# Mutating a nanobody against a bS18 acetyltransferase

The target is the [ribosomal protein bS18]-alanine N-acetyltransferase from Calditrichota, an enzyme of the kind that acetylates the amino terminus of bS18. The site considered here spans a strand near the target's own amino terminus and the neighbouring helices and loops.

Target sequence: MSDRLTTRYMTVEDLDAVMEIERRVFIDPWSRKSYEFEIIENRYSLPLVLEYAGKIVGYAVVWQVYEEFHIASLAIAPEQQGRGWGKYLLETLLKLADNADYALLEVRPSNTRAIRMYEQFGFTRLGVRKRYYQNGEDALVMRKMLRKL

The binder is a nanobody of 124 residues, starting from this sequence: QWQLVESGGGLVQAGGSLRLSCTASGRTYSNRAMGWYRQTAGNEREWVAYIIGGGTTNYADSVKGRFTISRDNAKNTVYLQMNSLKPEDTAVYYCAALNLTIDDGVINLTPQSWGQGTPVTVSS

Predicted complex (target, then binder):
Amino acid sequence: MSDRLTTRYMTVEDLDAVMEIERRVFIDPWSRKSYEFEIIENRYSLPLVLEYAGKIVGYAVVWQVYEEFHIASLAIAPEQQGRGWGKYLLETLLKLADNADYALLEVRPSNTRAIRMYEQFGFTRLGVRKRYYQNGEDALVMRKMLRKL
Amino acid sequence: QWQLVESGGGLVQAGGSLRLSCTASGRTYSNRAMGWYRQTAGNEREWVAYIIGGGTTNYADSVKGRFTISRDNAKNTVYLQMNSLKPEDTAVYYCAALNLTIDDGVINLTPQSWGQGTPVTVSS
Repeated sequence: MSDRLTTRYMTVEDLDAVMEIERRVFIDPWSRKSYEFEIIENRYSLPLVLEYAGKIVGYAVVWQVYEEFHIASLAIAPEQQGRGWGKYLLETLLKLADNADYALLEVRPSNTRAIRMYEQFGFTRLGVRKRYYQNGEDALVMRKMLRKL
Repeated sequence: QWQLVESGGGLVQAGGSLRLSCTASGRTYSNRAMGWYRQTAGNEREWVAYIIGGGTTNYADSVKGRFTISRDNAKNTVYLQMNSLKPEDTAVYYCAALNLTIDDGVINLTPQSWGQGTPVTVSS
């Protein structure tokens, strides 16, 4: 059982581990208070952790607002990257999107590895949000259609 | 600490309708998986319906097509609309907050917290 991947709800007790990963993965990390808001206050939020062998190795925050399934954050601990766990977590999130019309995300254009993964899952490039990131970098907006019209 | 409070139960004639409500308070209710269960005397609680997040729903075969689970996240409330009621639907109805785990793509939902129950009687 030491090799089982489990996805579950994020709790406030997880935040030391989540913040440790967050600071290593992102140039402009969310604050601990932002994650607390997602767990406690945001009625549209689905914050989840990925565990391996009882340890948090990744996490995600999804916003489910009407027809939109917005993947607001998705991260795998740096020492665990390259094992397909980003793809596993993304696949797991999309199973929770049954009644949404589309999934949406933002990604740095320089993150070619993540963009390639999203394209493999059927995300297409929708547009650009100018100066989205704190350093002034634009965000690539990507969308996956989940319902047939 | 958080609490679940059901309401909307009562006496209704067969073929009628009722809407049950379950309002939650507490730290971790927002967008949590929720379910409805029911119990008749001498029997175990039986699952009726669940909702995950904003819209993934499922129903027991005995109620499919007649019952609808929904939620209003702004009010922290989950509803069970019960139409075309039958005497066999007579039970105490319980709302539950569900723990969610996903192992190798398999969704597992287990009750974590229960409401007090609201009785529903369907007369013939």

Numbering runs sequentially along each chain, without an antibody scheme. Every structure, gain, loss and neutral effect below is a computational estimate rather than a measurement. Each step mutates the baseline, meaning the best binder so far.

## Step 1: Gly55 to Thr and Thr57 to Val

In this variant, the predicted interaction with the target is preserved. In CDR2, Thr55 keeps glycine's backbone hydrogen bond to target Asn99, rests against that residue and adds a bond to target Gln64. Position 57 only grazes Asn99 either way. The extra contacts bring no net gain, and the baseline stays.

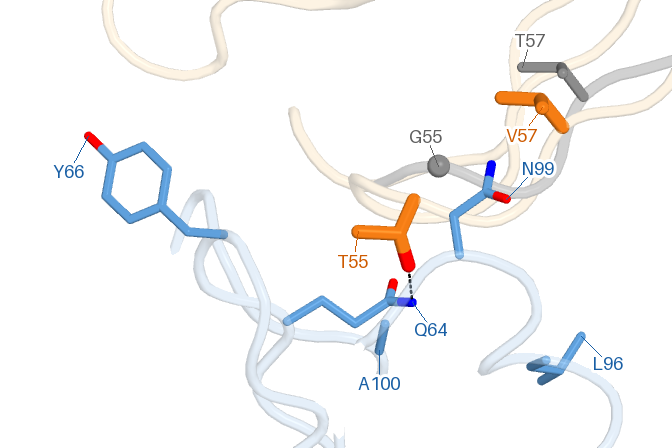
Gly55 to Thr and Thr57 to Val near target Gln64 and Asn99, with old side chains gray, new ones orange and target residues blue. Throughout, dashed lines are the polar contacts of just the one model drawn; the text follows the consensus of the predictions, so the two can differ.

## Step 2: Arg27 to His

The Arg27 to His mutation spares predicted affinity. This CDR1 position lies at the rim, where arginine brushes target Ile40 and histidine brushes Ile40 and Glu41. Such light contact may explain the indifference. Arg27 stays.

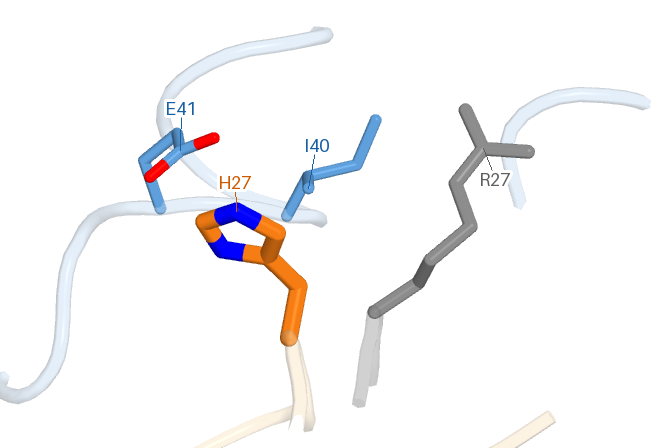
Arg27 to His near target Ile40 and Glu41, with the old binder laid onto the new pose.

## Step 3: Ala33 to Trp and Gly105 to Glu

Relative to the baseline, this pair is predicted to disfavor complex formation. Position 33 in CDR1 keeps its backbone bond to target Tyr9. In CDR3, Glu105 gains a salt bridge with target Lys95 but approaches the like-charged target Glu91. Repulsion or tryptophan's bulk may outweigh the bridge, and both mutations are dropped.

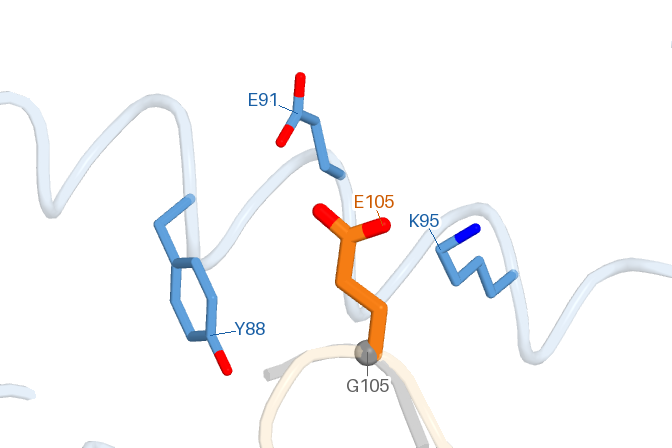
Gly105 to Glu beside target Tyr88, Glu91 and Lys95.

## Step 4: Gly55 to Ser and Leu98 to Trp

Carrying these mutations, the modelled complex appears far less stable than the baseline. No reliable pose emerges, so the new contacts are unknown. Leu98 in CDR3 lies just within reach of target Tyr9, and tryptophan may be too large there. Neither mutation is kept.

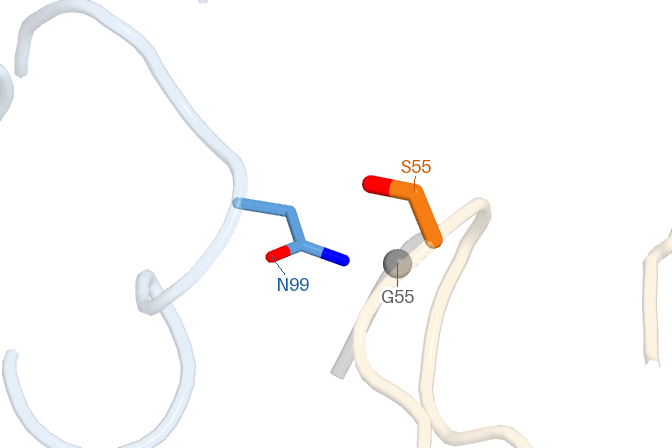
Gly55 to Ser near target Asn99, with the variant laid onto the earlier pose.

## Step 5: Asn31 to His and Ile107 to Tyr

The complex bearing this pair is predicted to be much looser. In the baseline, Asn31 of CDR1 lies against target Tyr44, while Ile107 of CDR3 skims target Leu96. The variant cannot be placed with confidence, so either new ring could be responsible. The baseline stands.

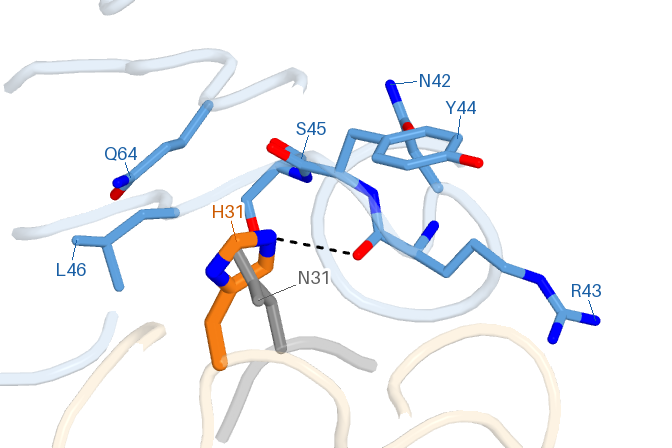
Asn31 to His near target Tyr44, Ser45 and Gln64.

## Step 6: Gly55 to Ala and Ile107 to Lys

These mutations are expected to render the binder less potent at binding. Ala55 retains the backbone bond to target Asn99, and Lys107 trades a faint hydrophobic contact for a salt bridge with target Asp98. These contacts do not explain the loss, and the pair is discarded.

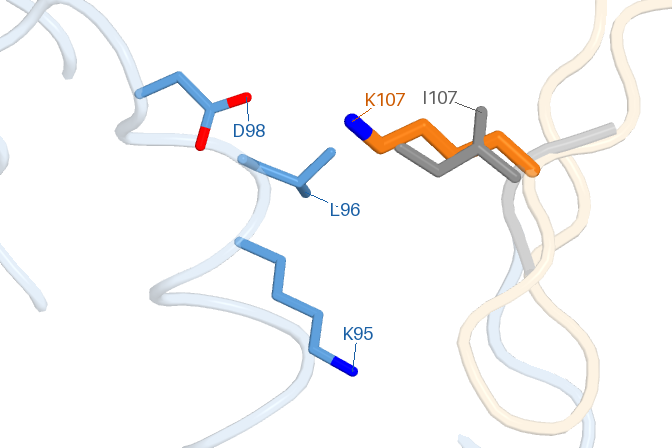
Ile107 to Lys beside target Lys95, Leu96 and Asp98.

## Step 7: Asn31 to Val and Arg32 to Val

In the double valine variant, the predicted interaction is greatly weakened. The original residues lean on target Tyr44 and Tyr9, respectively. Short, branched, nonpolar side chains may suit this stretch of CDR1 poorly, though there is no dependable pose to check. Both originals stay.

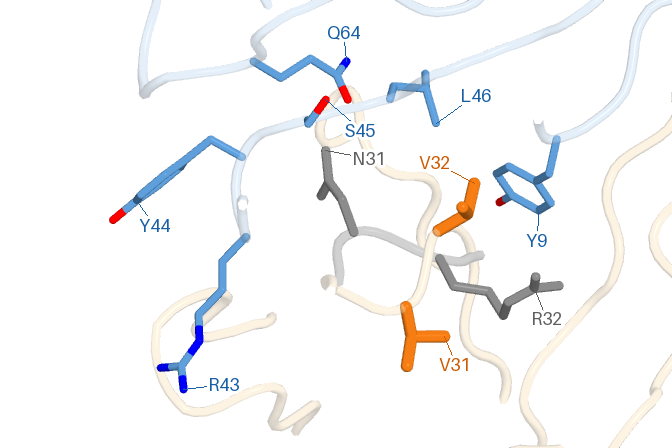
Asn31 to Val and Arg32 to Val near target Tyr9 and Tyr44, with the variant laid onto the earlier pose.

## Step 8: Ser30 to Gly and Leu98 to Glu

This pair boosts predicted affinity. Gly30 gives up serine's packing against target Arg43, but its CDR1 neighbours engage: Thr28 meets target Glu41, and Asn31 bonds to the backbones of target Ser45 and Gln64. Glycine's flexibility may let the loop settle. Glu98 also gains a hydrogen bond from its backbone to target Tyr9, so the credit cannot be divided. Both mutations enter the baseline.

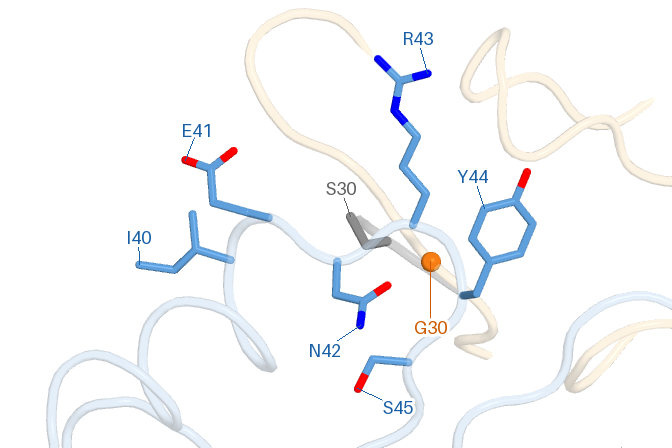
Ser30 to Gly beside the target segment from Ile40 to Ser45.

## Step 9: Glu98 to Gly and Asn99 to Thr

Relative to the new baseline, these CDR3 mutations are computed to strongly disfavor complex formation. Both original residues lie by target Tyr9, and the variant has no trustworthy pose. Glycine might loosen the backbone that bonds to Tyr9, or threonine might distort it. Neither is retained.

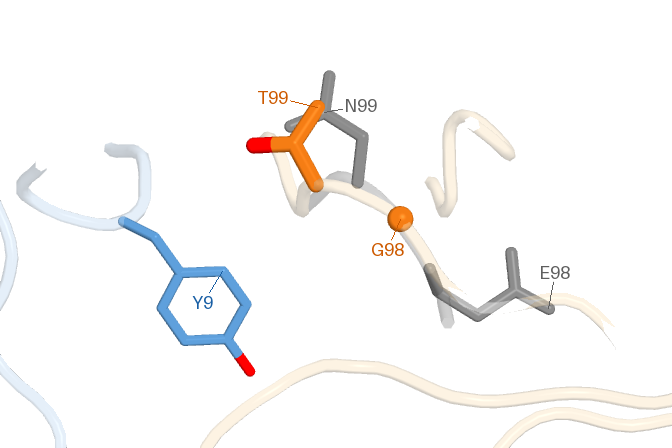
Binder Glu98 to Gly and Asn99 to Thr near target Tyr9.

## Step 10: Ile102 to Leu

Carrying Leu102, the modelled complex appears far less stable. Both isomers pair backbones with target Thr7 and sit against target Thr92 and Leu96. The losses occur outside CDR3, where binder Arg32, Gly54 and Thr56 lose contacts with target Ile39, Gln64 and Asp98, respectively. Isoleucine's shape may therefore help seat the whole binder, and it stays.

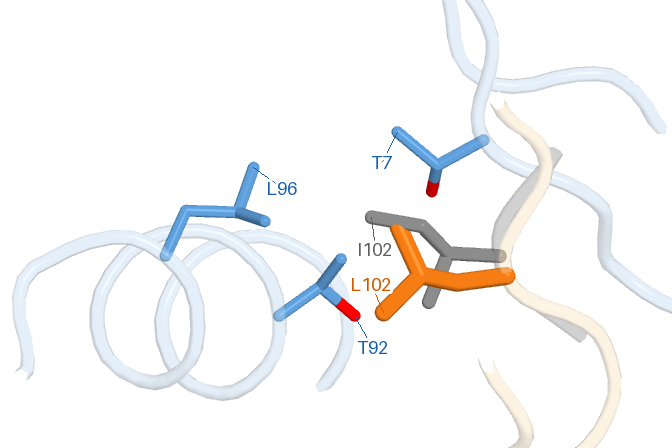
Ile102 to Leu among target Thr7, Thr92 and Leu96.

## Step 11: Thr28 to Ile and Gly55 to Ser

The complex bearing this pair is predicted to be tighter. Ile28, like threonine, lies against target Glu41 and Arg43. Gly55 only grazes target Asn99 in this baseline, whereas Ser55 hydrogen bonds to target Gln64, Asn99 and the Asp98 backbone. A small hydroxyl side chain plausibly suits this polar patch, although Ile28 may contribute. Both are carried forward.

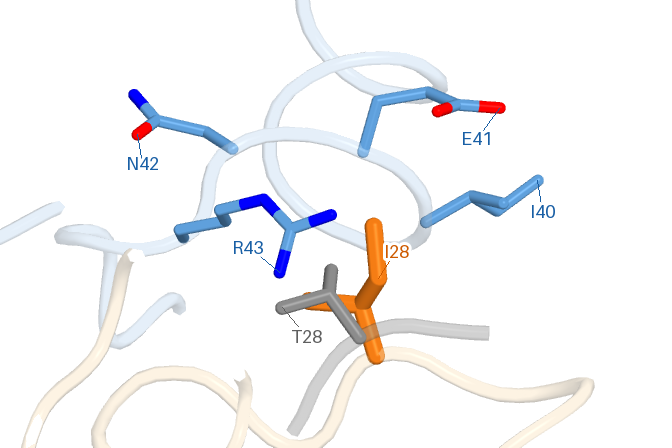
Thr28 to Ile beside target Glu41 and Arg43.

## Step 12: Ser55 to Ile and Leu100 to Asn

These mutations are expected to make the binder far less potent at binding. The pose changes: Ile55 lacks serine's bonds and meets target Trp30, Ser34 and Glu38 instead. Leu100 of CDR3 lies on target Tyr9, but Asn100 finds no lasting partner. Reversing the polarity at both positions probably undermines the original fit, and the baseline stays.

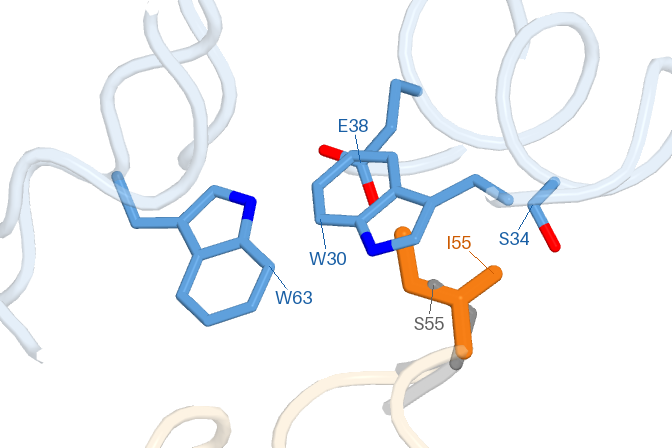
Ser55 to Ile near target Trp30, Ser34 and Glu38, with the old binder laid onto the new pose.

## Step 13: Asp103 to Thr

In the Asp103 to Thr variant, the predicted interaction is strengthened. Threonine keeps the hydrogen bond to target Thr6 and the packing against target Arg4, while the salt bridge with Arg4 passes to binder Asp104. One acidic residue may serve this part of CDR3 better than two adjacent ones. Thr103 joins the baseline.

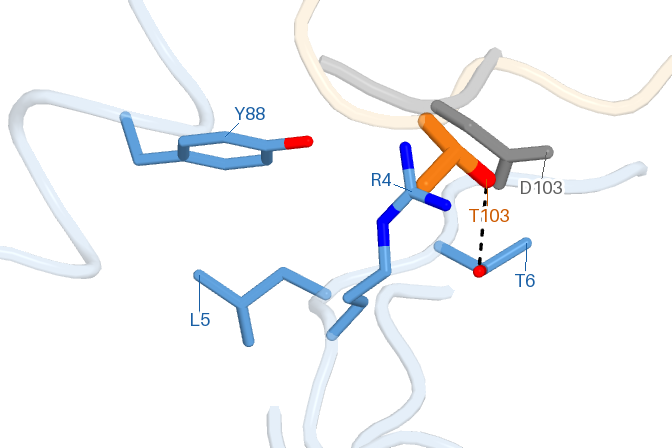
Asp103 to Thr beside target Arg4 and Thr6.

## Step 14: Leu100 to Asp and Thr103 to His

This pair severely compromises predicted affinity, and no convincing pose is found. Aspartate puts a charge where leucine meets the ring of target Tyr9, and histidine may fit poorly beside target Arg4 and Thr6. Either could be at fault, and both are dropped.

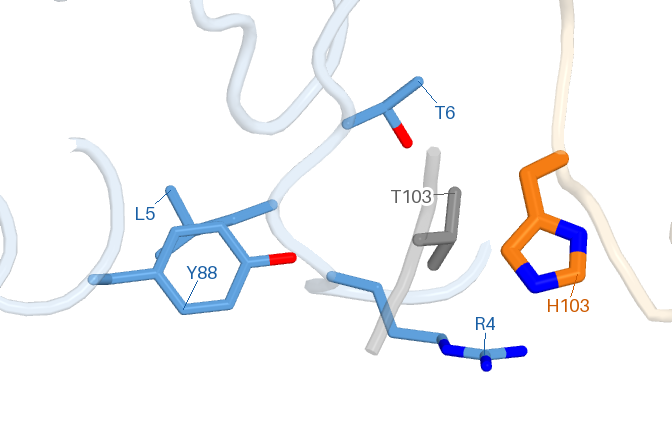
Thr103 to His near target Arg4 and Thr6, with the variant laid onto the earlier pose.

## Step 15: Asn31 to Leu and Ile52 to Gly

Relative to the baseline, these mutations are predicted to strongly disfavor complex formation. Leu31 still touches target Tyr44 and Ser45 but loses asparagine's bonds to their backbones. In CDR2, Gly52 removes the hydrophobic contact with target Leu96. Both losses plausibly matter, and the baseline stands.

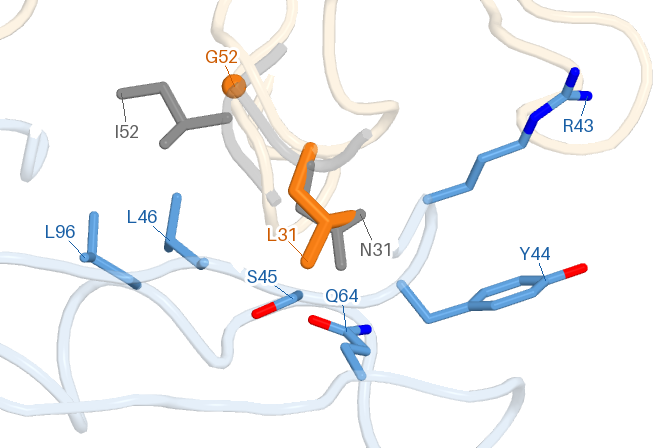
Asn31 to Leu and Ile52 to Gly near target Tyr44, Ser45 and Leu96.

## Step 16: Ile28 to Thr and Asn31 to Phe

Carrying this pair, the computed complex appears much less stable. Thr28 loses contact with target Glu41. Phe31 rests against target Tyr44 and Gln64 without asparagine's hydrogen bonds, again suggesting that packing cannot replace them. Neither mutation is kept.

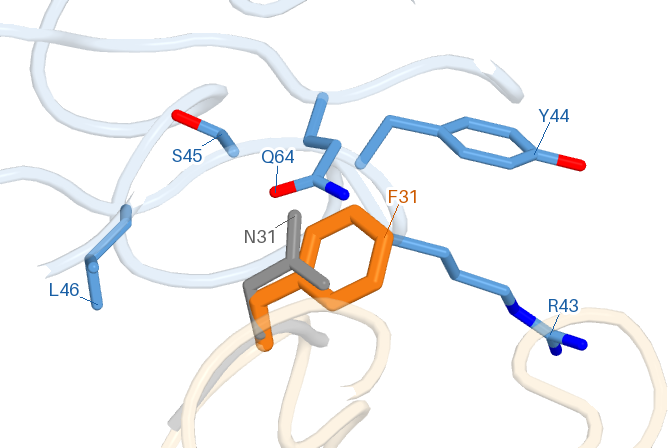
Asn31 to Phe among target Tyr44, Ser45 and Gln64.

## Step 17: Ser55 to Arg and Thr103 to Asp

The complex with these mutations is expected to be far looser. Arg55 gains a salt bridge with target Asp101, but loses the bond to target Gln64 and nears the positive target Arg147. Asp103 also undoes an earlier gain, so arginine cannot take all the blame. The baseline stays.

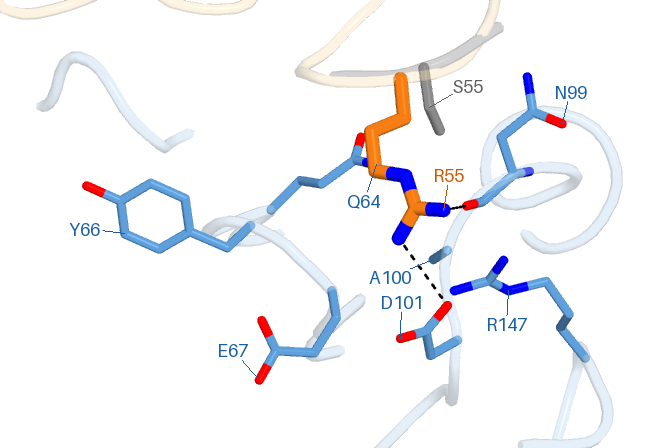
Ser55 to Arg near target Gln64, Asn99, Asp101 and Arg147.

## Step 18: Tyr29 to Leu and Gln112 to Glu

This pair is predicted to render the binder more potent at binding. Neither position 29 in CDR1 nor position 112 in CDR3 touches the target consistently, before or after, so contacts do not explain the gain. Both mutations are kept.

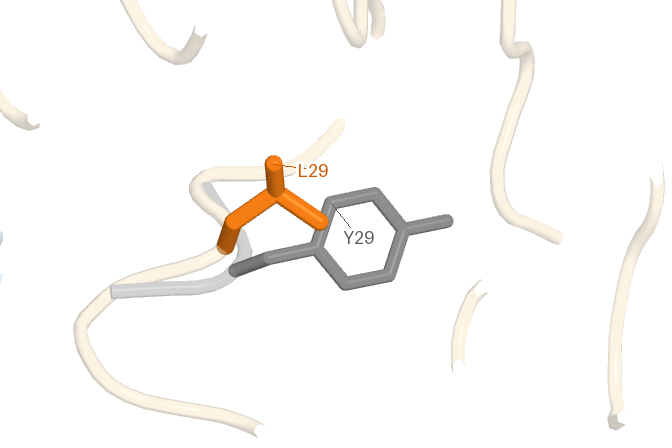
Tyr29 to Leu, with no target residue close enough to be drawn.

## The resulting design

The best design combines Thr28 to Ile, Tyr29 to Leu, Ser30 to Gly, Gly55 to Ser, Leu98 to Glu, Asp103 to Thr and Gln112 to Glu. Its predicted binding is far better than at the start, and its interface is modelled with confidence.

Final sequence: QWQLVESGGGLVQAGGSLRLSCTASGRILGNRAMGWYRQTAGNEREWVAYIIGGSTTNYADSVKGRFTISRDNAKNTVYLQMNSLKPEDTAVYYCAAENLTITDGVINLTPESWGQGTPVTVSS

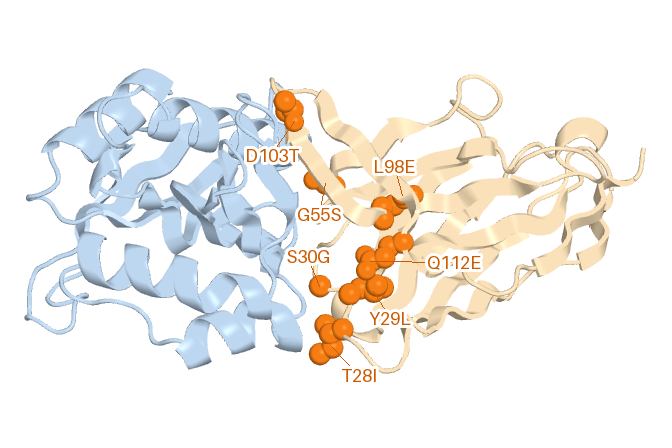
The final complex, with the target pale blue, the binder pale orange and side chains that differ from the start as orange spheres.

## What this target wants from a binder

In CDR1, the predictions favor Asn31, which bonds to the backbones of target Tyr44, Ser45 and Gln64. It is flanked by a small Gly30 and by Arg32, which lies on target Tyr9, while Ile28 covers target Glu41 and Arg43. In CDR2, they favor hydrophobic Ile52 against target Leu96, and small hydroxyl residues at 55 and 56 for the polar patch of target Gln64, Asp98 and Asn99.

In CDR3, the favored arrangement sets Leu100 and the Glu98 backbone against target Tyr9, and Ile102 against target Thr92 and Leu96. Neutral Thr103 bonds to target Thr6, and acidic Asp104 pairs with target Arg4.

Single mutations argue against leucine at binder position 102 and aspartate at 103. With less certainty, paired mutations argue against replacing Asn31, large side chains at 55, polar ones at 100, glycine or tryptophan at 98, and new salt bridges that also bring like charges together.